Q: The target is a diguanylate cyclase from an unclassified Pseudoalteromonas, possibly a single domain of it: MLMLDVDHFKSVNDRAGHAIGDKVLIAIASTLNNCVRETDSVCRLGGEEFAVILPNIDKDGAEVTAEKIRTAIERTDIPEYTDIYGQVTTSIGIAKAEENETIDTVLTNADKALYLAKESGRNKSVLFIPQDS

The starting design is a 69-residue minibinder: GLVRRRFLWILPKGSEYTDDDVRDPALFFATAAGAENAEEVADQDSPPLAKIRETDNYVIYEFTLLVPQ

Structure prediction before any mutation:
């Protein structure tokens, strides 16, 4: 599972207004649709967060997909925004569901990894490392 | 042609969302998938919106839309 947050999205709305902010979110969701397999699911979580469910993928494949998404978003030109304010970036948390883990646990783990991505400078992906004994 | 695409909306429990709020995500995903008439796509056949799962912390809705390939 990938969990994504738009870096500094409040600043997007503050600078360009909510109408353009909505166009930014649409551009991100369109990029997600183009980066994933037909069997993958694009999810909206809250107002400005997204998730991607990647069935039958190992952690290496999930990291490759996360970096594909992150770079595709950074390279997206958004009309009336990117030429004026610069590129939009995302931070991504990656969690692999272990056998019998609930979706609640996987979402929590992906959110922890997302927090680390944001705390370590944003515009990056981080894989959740279980603190296992 | 048109294909069925599955999208999910994941809401934390305690959120003050209504059924009208959830319709906006269907319109959002139809637009993002490149549908020419996204409002008609978002209002597609039953069920355009279905609660498929409730966990201890989340409610999950599924949107199945007919979108261009």
């Amino acid at each position: 599972m990938l969990m994504l947050d738009v870096d500094h999205f409040k600043s997007v709305n503050d600078r360009a207004g909510h109408a353009i902010g909505d166009k930014v979110l649409i551009a991100i969701a369109s990029t997600l649709n183009n980066c994933v397999r037909e069997t993958d699911s694009v999810c909206r979580l809250g107002g400005e967060e997204f998730a991607v469910i990647l069935p039958n993928i190992d952690k290496d494949g999930a990291e490759v997909t996360a970096e594909k998404i992150r770079t595709a978003i950074e390279r997206t030109d958004i009309p009336e925004y990117t030429d004026i304010y610069g590129q939009v970036t995302t931070s991504i948390g990656i969690a692999k569901a272990e056998e019998n883990e609930t979706i609640d646990t996987v979402l929590t783990n992906a959110d922890k990894a997302l927090y680390l991505a944001k705390e370590s400078g944003r515009n990056k992906s981080v894989l959740f490392i279980p603190q296992d004994s | 042609g048109l294909v069925r695409r599955r999208f999910l909306w994941i809401l934390p429990k305690g959120s003050e969302y209504t059924d009208d709020d959830v319709r906006d995500p269907a319109l959002f995903f139809a637009t993002a998938a490149g549908a020419e008439n996204a409002e008609e796509v978002a209002d597609q056949d039953s069920p355009p919106l279905a609660k498929i799962r409730e966990t201890d912390n989340y409610v999950i809705y599924e949107f199945t839309l007919l979108v261009p390939q």

Where do they meet?

A: The binder's first strand pairs with the target strand spanning S41 to R44. Its first helix lies against the target helix bearing I26 and A29, and binder residues 55 to 58 reach target I103, D104 and L107. All structures and binding effects here are computed, not measured, and may be mistaken.

Q: Call the best design so far the reference, with each variant built on it. True or false: N57->H weakens binding.

A: False; predicted binding barely shifts. Loop residue N57 hydrogen-bonds to target D104 through both backbone and side chain. Histidine only rests against D104, while binder R5 gains a hydrogen bond to target N33. The lost bonds may be dispensable or compensated. The reference stays.

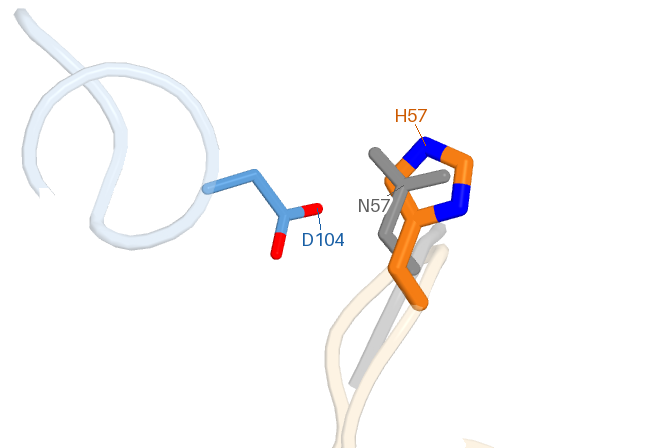
N57->H beside target D104, with the old side chain gray, the new one orange and the target blue. Only one of the repeated predictions is pictured each time, with dashes for its possible hydrogen bonds; the discussion ignores those that don't recur across predictions.

Q: If P25->A + A35->V + D56->K were made, would binding suffer?

A: No, it is predicted to improve, and this becomes the reference. Binder positions 25 and 35 make no lasting target contact before or after. In the loop, D56 puts a negative charge near target D104, whereas lysine just grazes it. Relief of repulsion is plausible, but the three replacements are not separated.

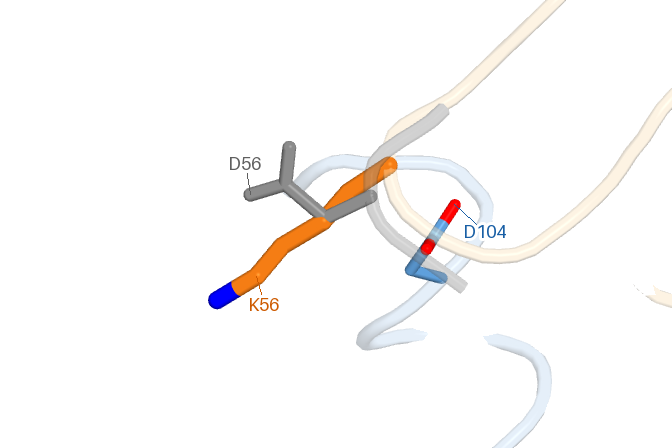
D56->K beside target D104.

Q: Can I order L8->E + I10->V + F28->D without worrying about losing binding?

A: No, predicted binding drops sharply. In the reference, binder L8 and I10 form backbone hydrogen bonds with the target strand and together cover its S41, C43 and neighboring L45. Binder F28 nestles among target L25, I26, A29, R44 and F50. The variant cannot be placed reliably. Charges probably suit these largely nonpolar contacts poorly, though no single replacement can be blamed.

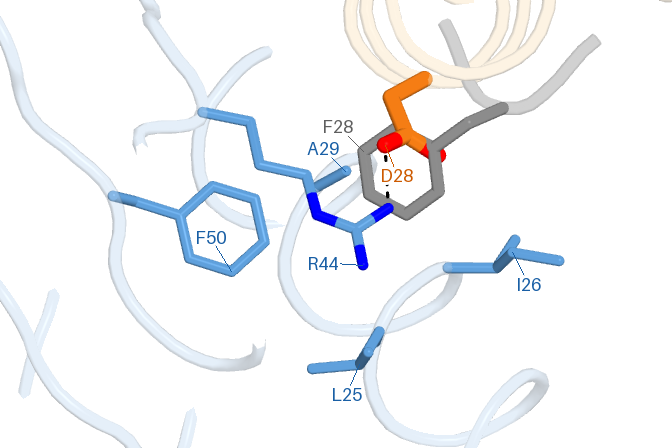
F28->D with target L25, I26, A29, R44 and F50.

Q: Tell me plainly whether T55->N helps or harms binding.

A: It harms predicted binding. Loop residue T55 touches target I103 and hydrogen-bonds to D104, a pairing that suits threonine's methyl and hydroxyl groups. Asparagine lacks the methyl, which may matter, but there is no trustworthy structure of this variant to inspect.

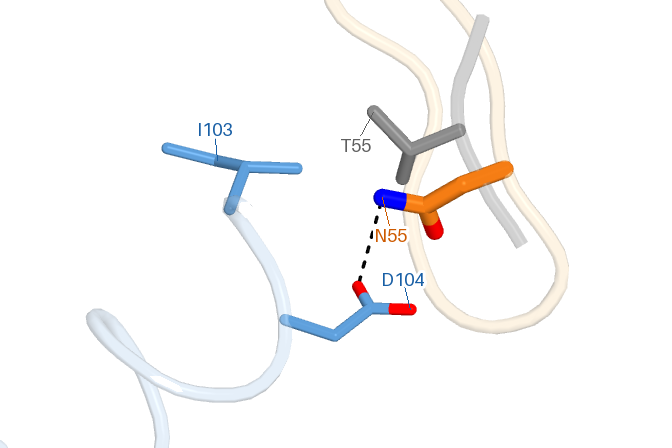
T55->N with target I103 and D104.

Q: True or false: L2->K + D43->K + Q44->D makes a weaker binder.

A: False; modelled binding is about the same. Binder position 2 is in the first strand and 43 and 44 are in the second helix. None engages the target steadily in either form, and the replacements are not kept.

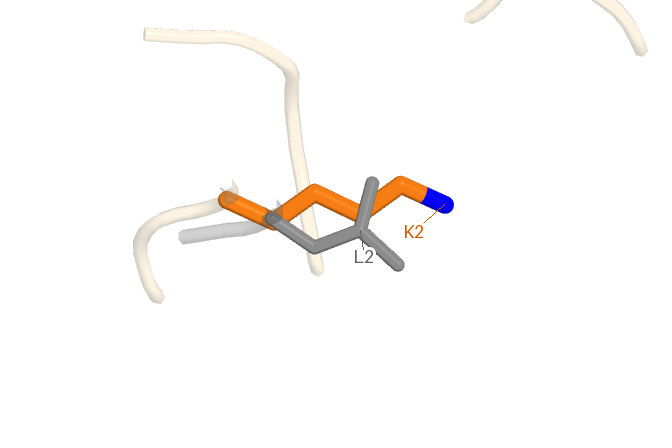
L2->K, with no target residue near enough to draw.

Q: Would binding suffer with L49->K?

A: No, it is predicted to improve greatly, giving a new reference. Neither side chain at this loop position has a stable target contact. Elsewhere, binder R6 gains a backbone hydrogen bond with target V42, and binder F7 leaves target N33. Longer strand pairing may contribute, but how lysine would cause it is unclear.

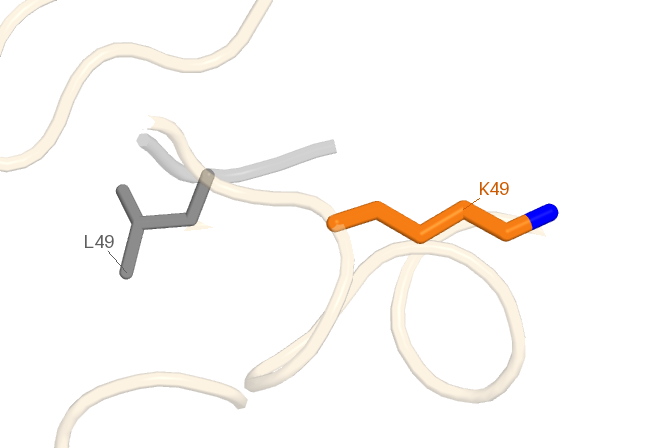
L49->K, with the old binder overlaid on the new pose and no target residue within drawing range.

Q: Can I make Y61->F without losing binding?

A: Yes, binding is expected to hold steady. This third-strand position has no persistent target contact, with or without its hydroxyl. Binder N57 settles against target D104 and binder V3 parts from target E38, with little net effect. The reference keeps tyrosine.

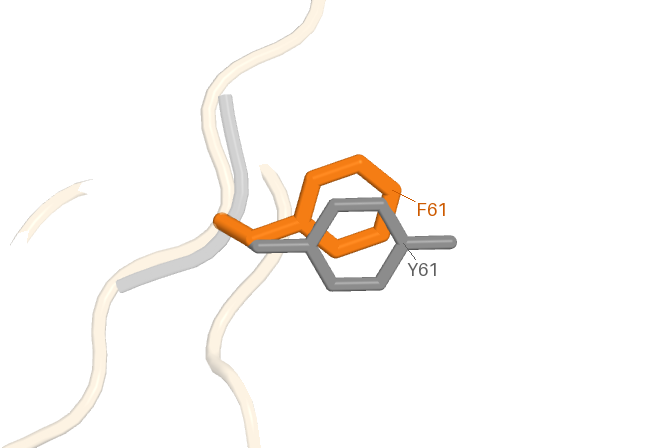
Y61->F, with no target residue close enough to show.

Q: Plainly, does D45->N help or harm?

A: It helps predicted binding and joins the reference. Neither residue at this second-helix position contacts the target steadily. However, binder R5 gains a hydrogen bond to the backbone of target R37, and binder W9 regains contact with target R44. Any benefit from removing the charge seems indirect.

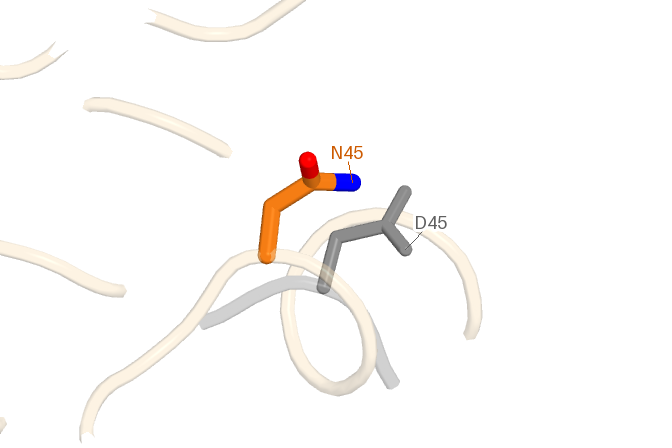
D45->N, with no target residue near enough to draw.

Q: True or false: A32->Q + T55->N + I60->Y weakens binding.

A: True, and the predicted loss is large. In the binder's helix, Q32 keeps alanine's contacts with target A29 and S30, adding contact with I26 and a hydrogen bond to the S30 backbone. Binder N55 still bonds to target D104 but loses I103, which binder position 60 only brushes either way. T55->N is unfavorable alone, so it probably contributes; the others' shares are unknown. Added contacts do not guarantee a better design.

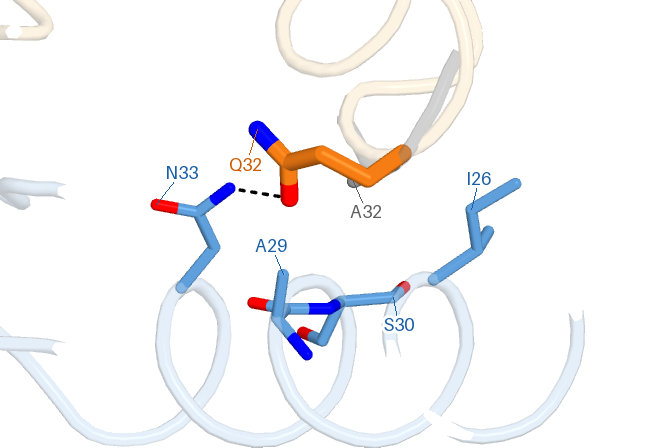
A32->Q with target I26, A29, S30 and N33.

Q: If N57->R were made, would binding suffer?

A: No, it is expected to hold steady. Arginine stays against target D104 and keeps the backbone hydrogen bond, trading the side-chain bond for one to target T108. Binder K56 also gains a backbone bond to D104. As with histidine, this suggests a tolerant position. The reference is unchanged.

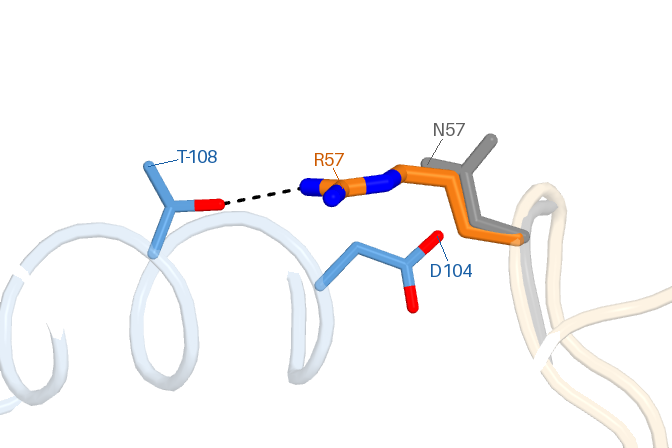
N57->R with target D104 and T108.

Q: Can I order F7->Y and keep binding?

A: Yes, computed binding stays level. In the first strand, F7 lies against target V42. Tyrosine preserves that and also touches and hydrogen-bonds to target N33, while binder F29 reaches V42. Meanwhile, binder R5 loses hydrogen bonds to target N33 and R37, and binder L8 leaves target S41. Gains and losses may cancel, and the reference keeps F7.

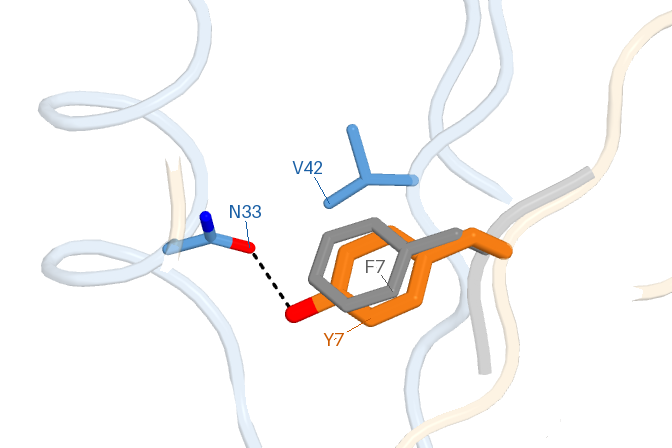
F7->Y with target N33 and V42.

Q: Tell me whether A26->R helps or harms.

A: It harms predicted binding severely. Neither residue at this position in the binder's first helix holds a target contact, yet the backbone bond between binder R6 and target V42 disappears. A bulky, charged side chain might disturb the binder's own packing, but the contacts do not establish that.

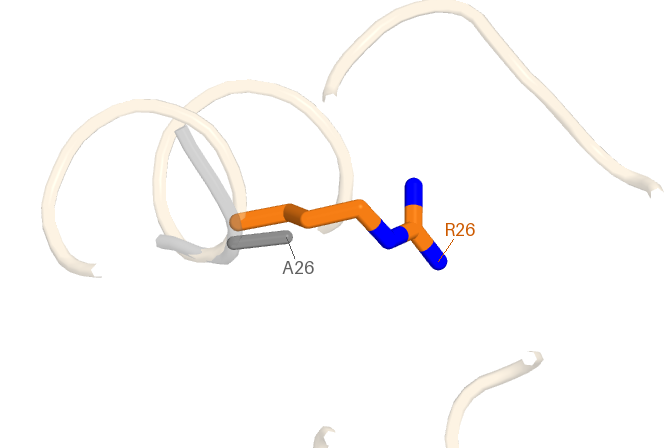
A26->R, with no target residue close enough to show.

Q: True or false: F7->M makes a weaker binder.

A: True, far weaker in the prediction. Where phenylalanine sits firmly on target V42, methionine only skims V42 and N33. Since tyrosine is tolerated, a flat aromatic ring may provide a fit that a flexible nonpolar chain cannot.

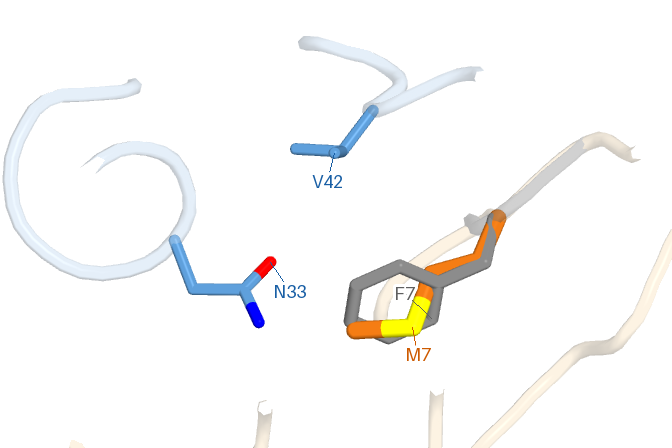
F7->M with target N33 and V42.

Q: And would binding suffer with F7->A?

A: Yes, it is predicted to suffer. Alanine hardly reaches target V42. Binder F29 gains contact there, but binder R5 and R6 lose their bonds to the backbones of target R37 and V42, respectively. This again suggests a ring is useful, though the contacts do not explain why alanine costs less than methionine.

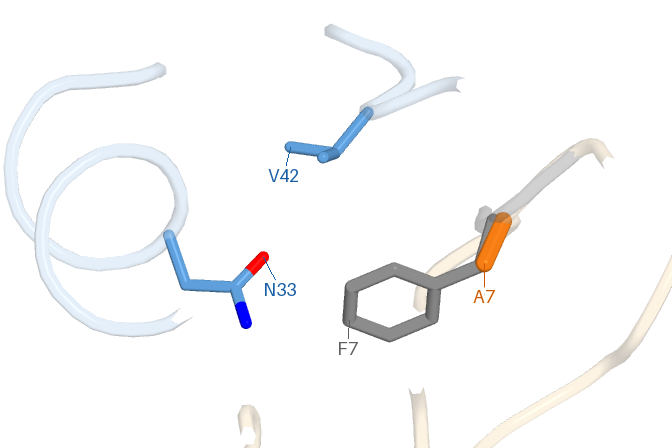
F7->A with target N33 and V42.

Q: Can I make R5->V without worrying about binding?

A: No, a large drop is expected. From the first strand, R5 hydrogen-bonds to the side chain of target N33 and the backbones of N33 and R37, and lies along V36. Valine scarcely meets N33, and binder R6 loses its pairing with target V42. Binder F7 gains contact with N33, and binder W9 and I10 bond to target G46, apparently without compensating. Arginine's reach and hydrogen-bond donors probably both matter.

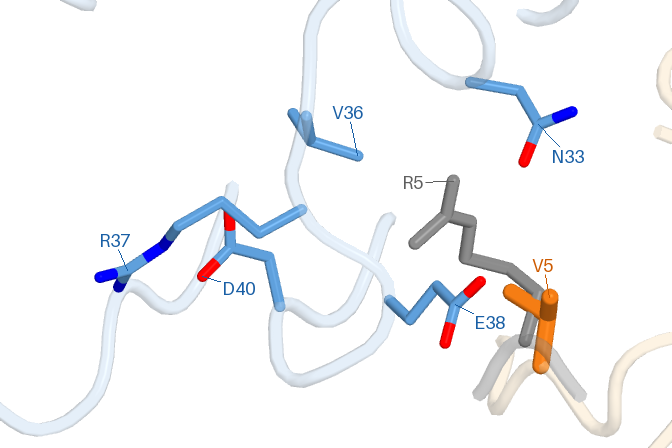
R5->V with target N33, V36, R37, E38 and D40.

Q: Does W9->L + P47->S + K56->D help or harm?

A: It harms modelled binding. Binder W9 rests on target R44, which leucine barely reaches. Binder D56 gains a backbone hydrogen bond to target D104 but brings like charges together again. Loop position 47 has no steady contact either way, and binder R5 loses its bond to target R37. Lost packing and renewed repulsion are both plausible causes.

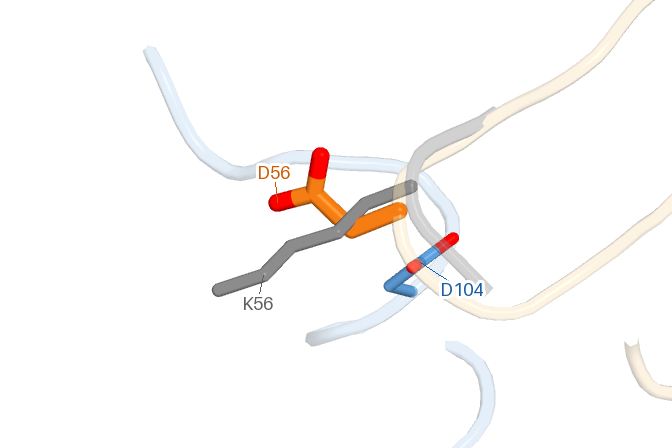
K56->D beside target D104.

Q: Which design comes out best overall?

A: The one carrying P25->A + A35->V + D45->N + L49->K + D56->K, predicted to bind far better than the start through a confidently modelled interface: GLVRRRFLWILPKGSEYTDDDVRDAALFFATAAGVENAEEVADQNSPPKAKIRETKNYVIYEFTLLVPQ

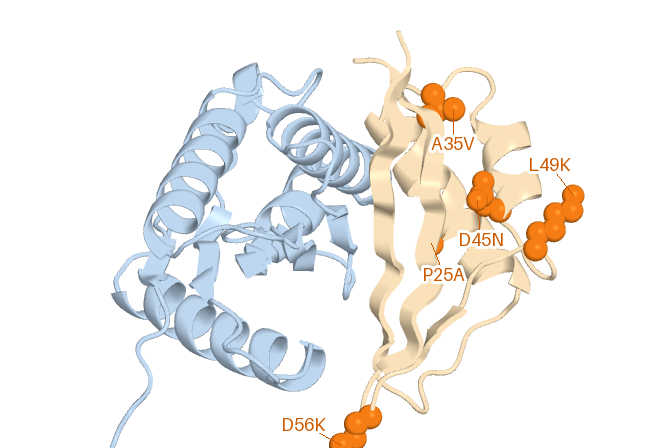
The final complex, with the target pale blue, the binder pale orange and side chains that differ from the start as orange spheres.

Q: What does this target want from a binder?

A: The predictions favor a strand whose backbone, at binder positions 6, 8 and 10, pairs with target V42 and R44. Along it, they favor arginine at 5 to reach target N33 and R37, and an aromatic ring at 7 over target V42. Nonpolar binder residues L8, W9 and I10 cover the rest of that stretch, and F28 fits between the target's helix and strands, though evidence for these four comes from combined replacements.

Near target I103 and D104, the predictions favor threonine at binder position 55 and probably no negative charge at 56, while 57 accepts asparagine, histidine or arginine. They disfavor valine at 5, methionine or alanine at 7, arginine at 26, asparagine at 55 and, probably, acids at 8 and 28. Away from the interface they favor binder K49 and N45, although added positive charge is not helpful everywhere.